Designing a minibinder against an SprT-like domain-containing protein

Target sequence: MSQILDKRFLRKLYDCYITLPPFCGWRMPPARKVTFEITDADDHYGLFIPYPMRIQITTQNDSFYLLCDTLLHEMVHLYLFYNGHTDYNQHGEKFKKLSAEVCDTLLLSHEHFG

Starting binder: SSEEIDRIVESMLKEIEEKKNEYAKAVENLRKDPENFDKKKSSLKTLLTAQSLIFDVPAEYASPEVKKKVKELKKEVEKVYKRLEKVKL

None of these binders was made or tested, so every structure and binding effect is a prediction.

1. The starting binder, our first parent, receives arginine in place of Ala50, which grazes target Leu20, and phenylalanine in place of Leu53, which rests on target Cys16. Predicted affinity falls sharply. Arg50 hydrogen-bonds to target Tyr17 and lies against Leu20 and Tyr65, while Phe53 keeps Cys16. These added contacts do not explain the loss.

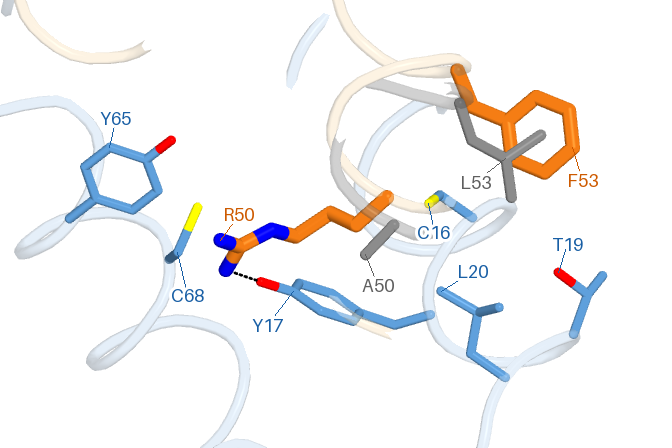
Arg50 and Phe53 near target Cys16, Tyr17, Leu20 and Tyr65, with old side chains gray, new ones orange and target residues blue. Throughout, dashed lines are the polar contacts of just the one model drawn; the text follows the consensus of the predictions, so the two can differ.

2. Serine goes in place of Thr49, which contacts target Leu20, and phenylalanine in place of Tyr61, which meets target Ile4 and Phe9 and hydrogen-bonds to Asp6. The result is a predicted loss. Ser49 hardly reaches Leu20, and Phe61 retains only Ile4. Either the missing methyl or the missing hydroxyl could be responsible.

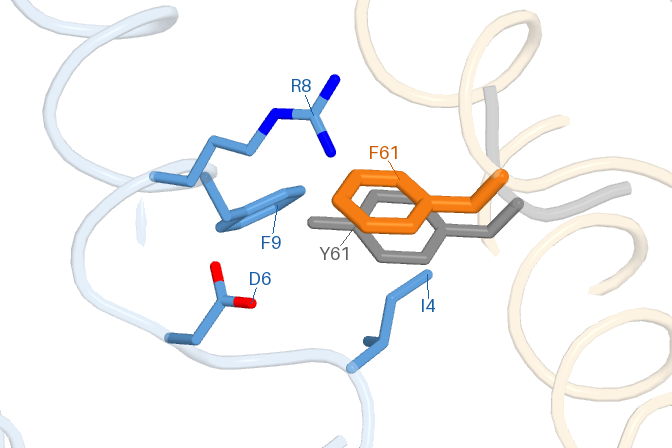
Phenylalanine in place of Tyr61, with target Ile4, Asp6, Arg8 and Phe9.

3. This variant has aspartate in place of Glu15 and methionine in place of Glu60. Glu15 lies along target Ser63, Phe64 and Tyr65, hydrogen-bonding to the backbone of the last two; Glu60 forms salt bridges with target Arg8 and Lys12. Predicted affinity is lower. Asp15 keeps only its Tyr65 packing, probably being too short for the backbone bonds, and Met60 touches both basic residues without pairing their charges.

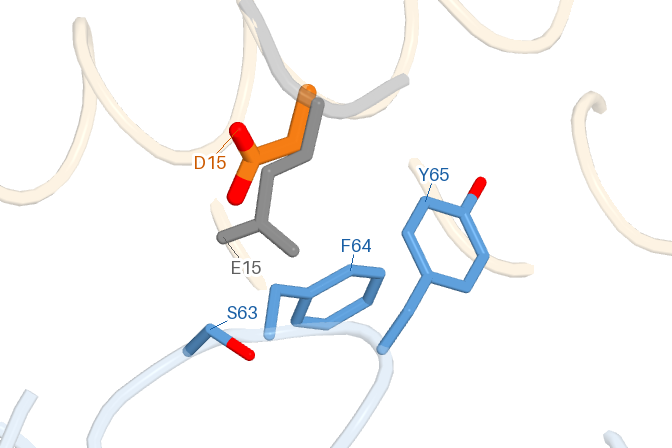
Aspartate in place of Glu15, with target Ser63, Phe64 and Tyr65.

4. Next come serine in place of Ala50, at the edge of target Leu20, and asparagine in place of Gln51, which hydrogen-bonds to target Tyr65. The pair is computed to be unfavorable. Asn51 preserves the bond and Ser50 still skims Leu20, leaving no clear cause in the contacts.

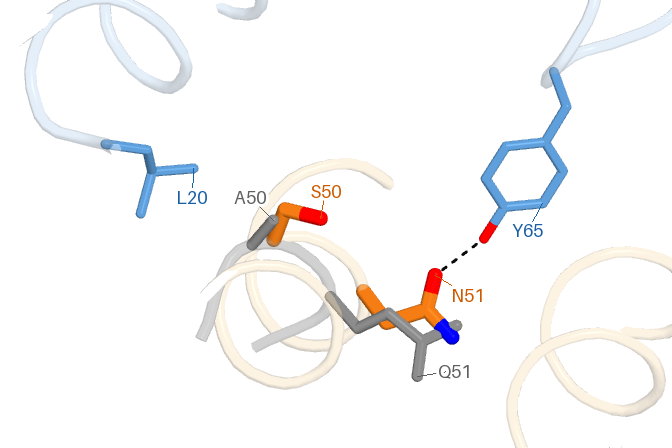
Asn51 and Ser50 with target Leu20 and Tyr65.

5. Serine again goes in place of Ala50, beside target Leu20, now with phenylalanine in place of Glu60, the partner of target Arg8 and Lys12. The predicted loss is large. Ser50 makes only glancing contacts, and Phe60 leans on Arg8 alone. The lost salt bridges may contribute, as may a hydroxyl facing a nonpolar surface.

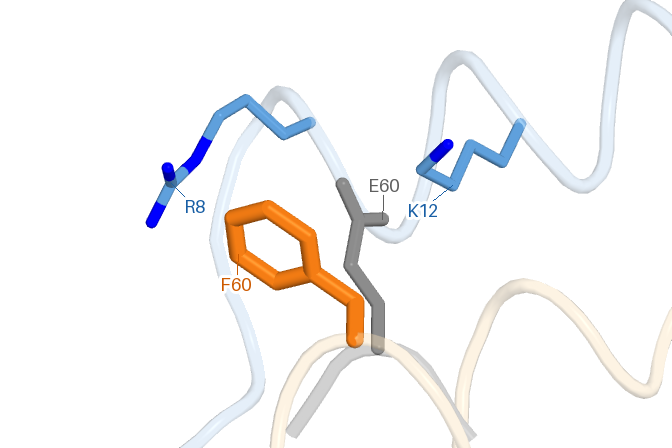
Phenylalanine in place of Glu60, with target Arg8 and Lys12.

6. The mutations are lysine in place of Glu15, which holds the target backbone at Phe64 and Tyr65, and methionine in place of Leu47, which sits on target Leu106 and Leu107. The variant is far inferior by the score. Met47 keeps both leucines, but Lys15 loses the backbone bonds, and binder Gln51 releases Tyr65. Lysine is the likelier cause, since it cannot accept hydrogen bonds from backbone amides.

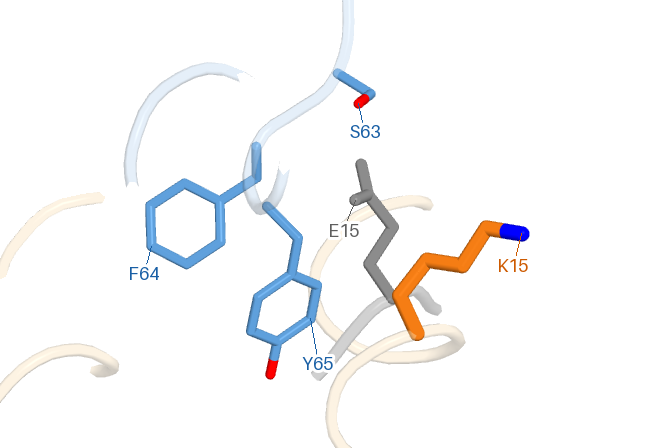
Lysine in place of Glu15, with target Ser63, Phe64 and Tyr65.

7. Here alanine goes in place of Glu4, which hydrogen-bonds to target Gln3, and lysine in place of Glu60, which pairs with target Arg8 and Lys12. Predicted affinity falls. Ala4 scarcely meets Gln3, and Lys60 finds no stable partner. Polar links vanish at both sites, and their costs cannot be separated.

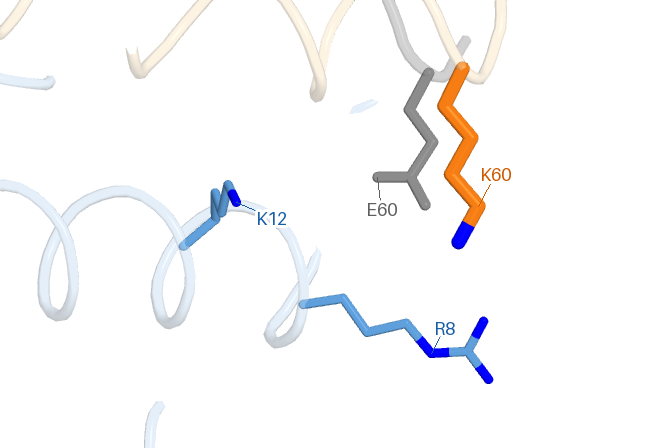
Lysine in place of Glu60, with target Arg8 and Lys12.

8. This variant carries valine in place of Ile16, which lies against target Phe64 and Tyr65, and aspartate in place of Leu44, which brushes target Leu107. Predicted affinity is much lower. Val16 only grazes Tyr65, Asp44 remains marginal, and binder Met12, Ser43 and Leu53 each lose a contact. Poorer filling beside the aromatic rings and a charge near Leu107 may both unsettle the fit.

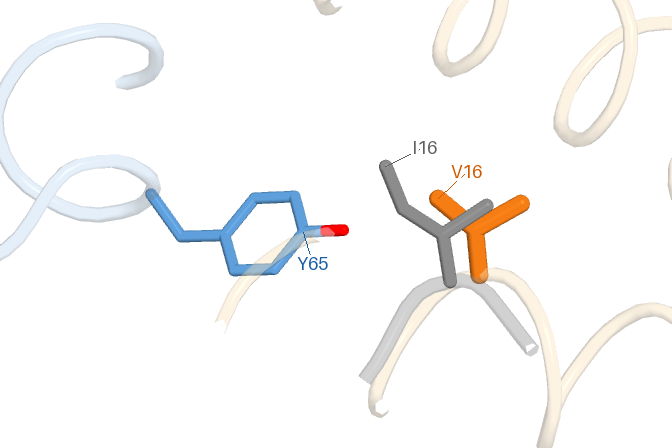
Valine in place of Ile16 near target Tyr65, with the old binder superimposed on the new pose.

9. Leucine goes in place of Gln51, the hydrogen-bond partner of target Tyr65, and asparagine in place of Leu53, which covers target Cys16. A large predicted loss follows. Leu51 has no lasting contact, Asn53 hardly reaches Cys16, and packing thins along the binder's first helix. Leucine cannot replace the bond to Tyr65, which plausibly accounts for some of the loss.

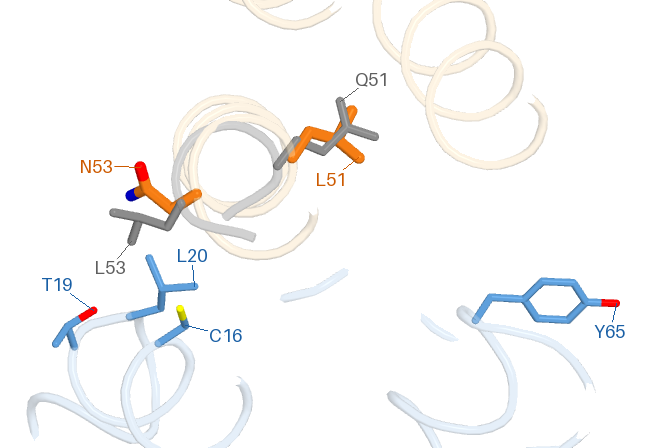
Asn53 and Leu51 with target Cys16, Thr19, Leu20 and Tyr65.

10. Now we have tryptophan in place of Thr49, on target Leu20, and methionine in place of Gln51, bonded to target Tyr65. The variant is inferior by the score. Trp49 gains no new partner for its bulk, Met51 loses the hydrogen bond, and binder Leu53 leaves target Cys16. Every replacement of Gln51 has accompanied a loss, suggesting that both its amide and its length matter.

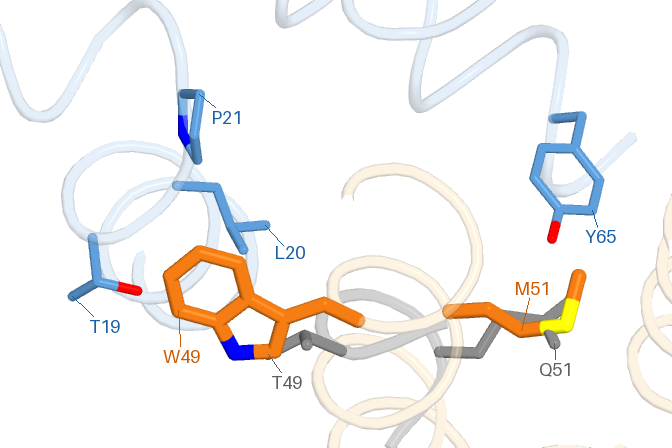
Trp49 and Met51 with target Thr19, Leu20, Pro21 and Tyr65.

11. Glutamine goes in place of Met12, which nestles among target Met1, Ile4, Phe9 and Phe64, and glutamate in place of Val57, which touches target Phe9 and Lys12. The combination is computed to be unfavorable. Glu57 keeps Phe9 and forms a salt bridge with Lys12, but Gln12 retains only a faint touch on Ile4. That hydrophobic cluster probably suits a polar amide poorly.

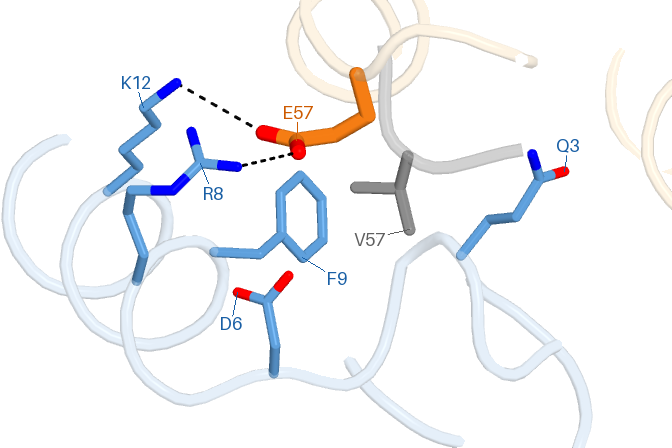
Glutamate in place of Val57 near target Phe9 and Lys12, with the old binder superimposed on the new pose.

12. Threonine goes in place of both Ile5, which contacts target Ile4, and Ile8, which contacts target Met1, Gln3 and Ile4. Predicted affinity rises, and this variant becomes the parent. Thr5 makes little contact, while Thr8 keeps Met1 and Ile4 and hydrogen-bonds to Gln3. Smaller, partly polar side chains may suit the target's N-terminus, though the bond is absent from a later model and is a doubtful explanation.

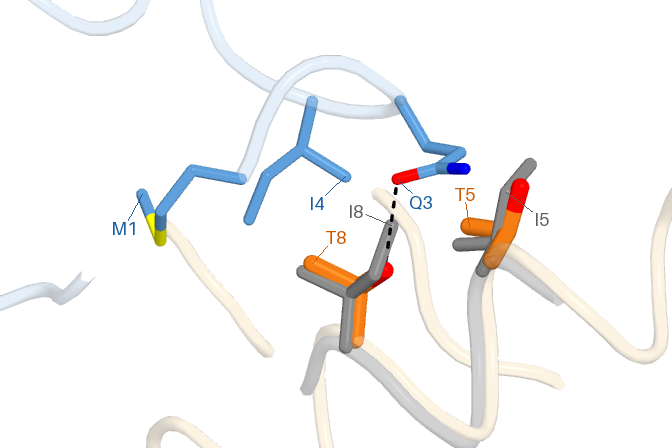
Thr8 and Thr5 with target Met1, Gln3 and Ile4.

13. Leucine goes in place of both Ala50, which skims target Cys16 and Leu20, and Pro58, which has no consistent target contact. This gives a predicted gain, and both leucines join the threonines in the new parent. Leu50 packs against target Tyr17 and Leu20, Leu58 reaches target Phe9, and binder Tyr61 regains its contact with that ring. Added nonpolar packing is a likely reason, and removing proline may also steady the helix.

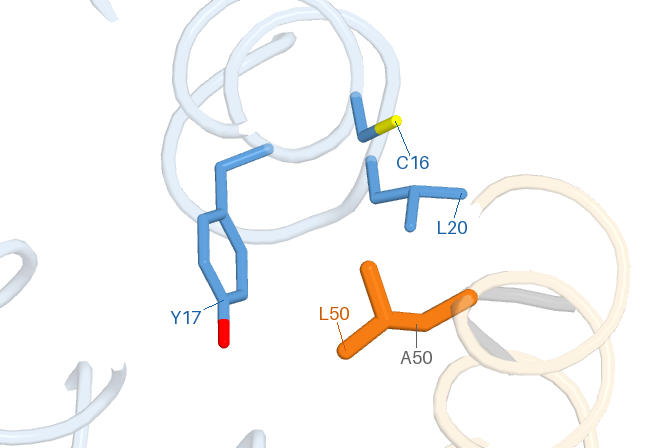
Leucine in place of Ala50, with target Cys16, Tyr17 and Leu20.

14. The mutations are alanine in place of Lys14 and isoleucine in place of Lys40; neither lysine engages the target steadily. Predicted affinity is essentially unchanged, and the parent stays. The replacements make no stable contact either, as expected for positions outside the interface.

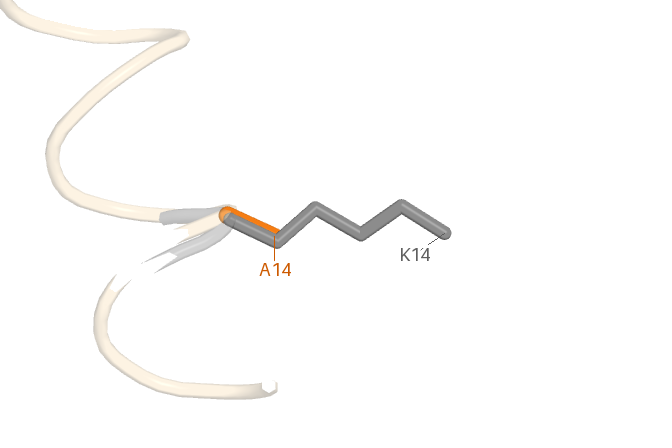
Alanine in place of Lys14, with no target residue close enough to draw.

15. Methionine goes in place of Glu15, bonded to the target backbone, and arginine in place of Ile16, which meets target Phe64 and Tyr65. Predicted affinity is lower. Met15 keeps only Tyr65, Arg16 keeps only Phe64, and binder Gln51 loses its hydrogen bond. This patch appears to need both the carboxylate and its hydrophobic neighbor.

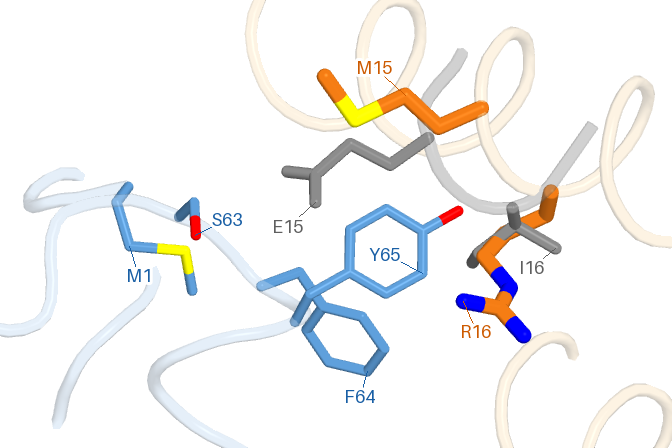
Met15 and Arg16 with target Met1, Ser63, Phe64 and Tyr65.

16. This variant has asparagine in place of Glu4, which touches target Gln3, and lysine in place of Leu53, which in this parent spans target Cys16 and Leu20. There is no clear predicted change, so neither is kept. Both preserve those contacts, with lysine's methylene chain presumably standing in for leucine.

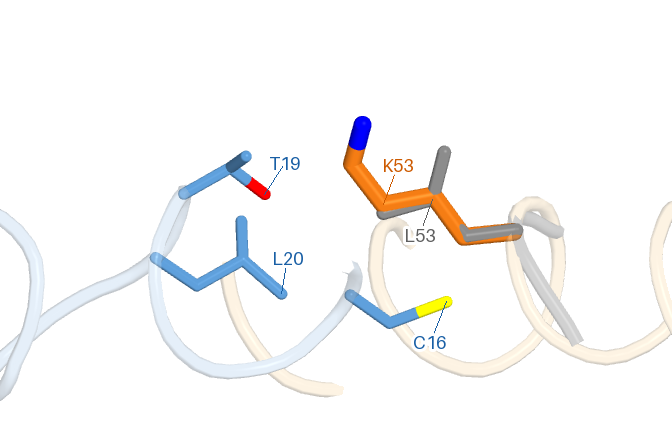
Lysine in place of Leu53, with target Cys16, Thr19 and Leu20.

17. Methionine goes in place of Lys19, which lies on target Tyr65, and asparagine in place of Leu53, on target Cys16 and Leu20. The variant is level with the parent by the score and is set aside. Met19 keeps Tyr65, and Asn53 keeps Cys16 alone. This tolerance points toward Leu51 as the trouble in variant 9, although the parent differed.

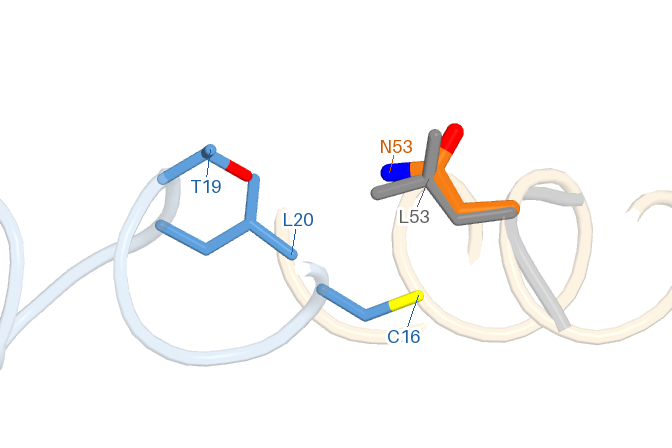
Asparagine in place of Leu53, with target Cys16, Thr19 and Leu20.

18. Aspartate again goes in place of Glu15, the partner of the target backbone, with isoleucine in place of Leu53, over target Cys16 and Leu20. Predicted affinity falls. Asp15 loses the backbone bonds, Ile53 loses Leu20, and binder Leu58 leaves target Phe9. Since position 53 tolerates other changes, the shortened acid is the stronger suspect.

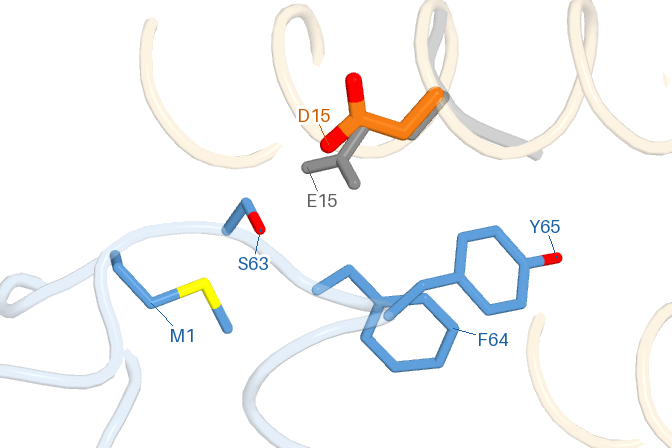
Aspartate in place of Glu15, with target Met1, Ser63, Phe64 and Tyr65.

19. Methionine goes in place of Val57, against target Phe9 and Lys12, and lysine in place of Glu60, paired with target Arg8 and Lys12. Predicted affinity holds about steady, and the parent is retained. Met57 adds a contact with target Leu13, while Lys60 puts a positive charge near Lys12. Extra packing may offset the lost salt bridges, or they may matter less in this parent.

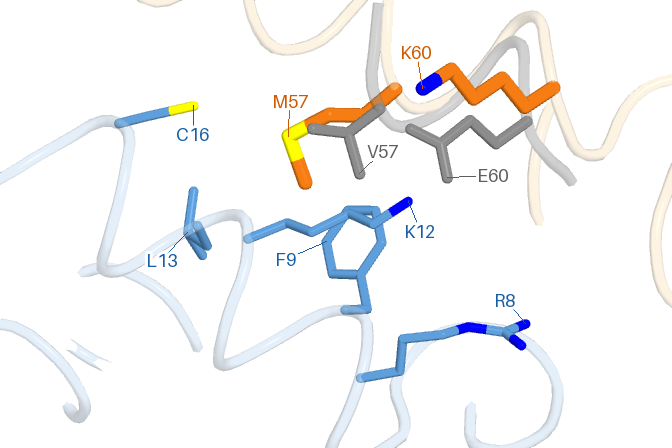
Met57 and Lys60 with target Arg8, Phe9, Lys12, Leu13 and Cys16.

The best design is variant 13, carrying Thr5, Thr8, Leu50 and Leu58. Its predicted affinity is much higher than that of the starting binder, and its interface is modelled with confidence.

Final binder: SSEETDRTVESMLKEIEEKKNEYAKAVENLRKDPENFDKKKSSLKTLLTLQSLIFDVLAEYASPEVKKKVKELKKEVEKVYKRLEKVKL

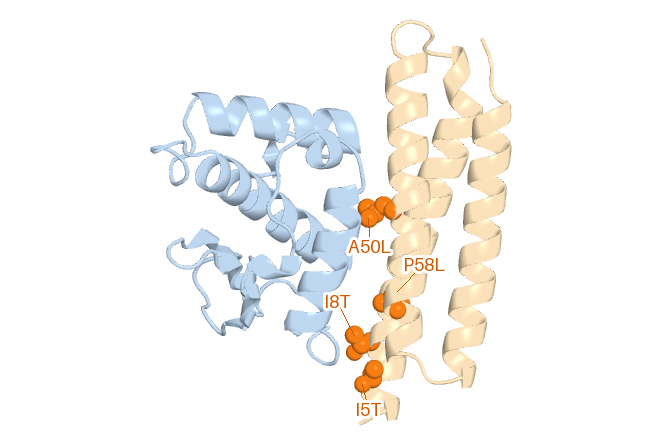
The whole final complex, with the target pale blue, the binder pale orange and side chains that differ from the start as orange spheres.

The predictions favor a largely hydrophobic interface secured by a few polar contacts, though every mutation was judged as one of a pair. On the binder's first helix, they favor glutamate at 15 to reach the backbone of target Phe64 and Tyr65, isoleucine at 16 against those rings, methionine at 12 in the cluster around target Phe9, and threonines at 5 and 8. On the second, they favor glutamine at 51 for target Tyr65, leucine at 50 for Tyr17 and Leu20, and leucine at 58 with tyrosine at 61 for Phe9. Binder Leu44 and Leu47 cover target Leu107, and Glu60 complements target Arg8 and Lys12, although its loss can be tolerated alongside Met57. Binder positions 4, 19 and 53 allow some variety.

The predictions argue against shortening Glu15 or removing its negative charge, replacing Gln51, and putting polar or charged side chains at binder positions 12, 16, 44 or 50. Extra contacts alone are not enough, as the variant with Arg50 shows.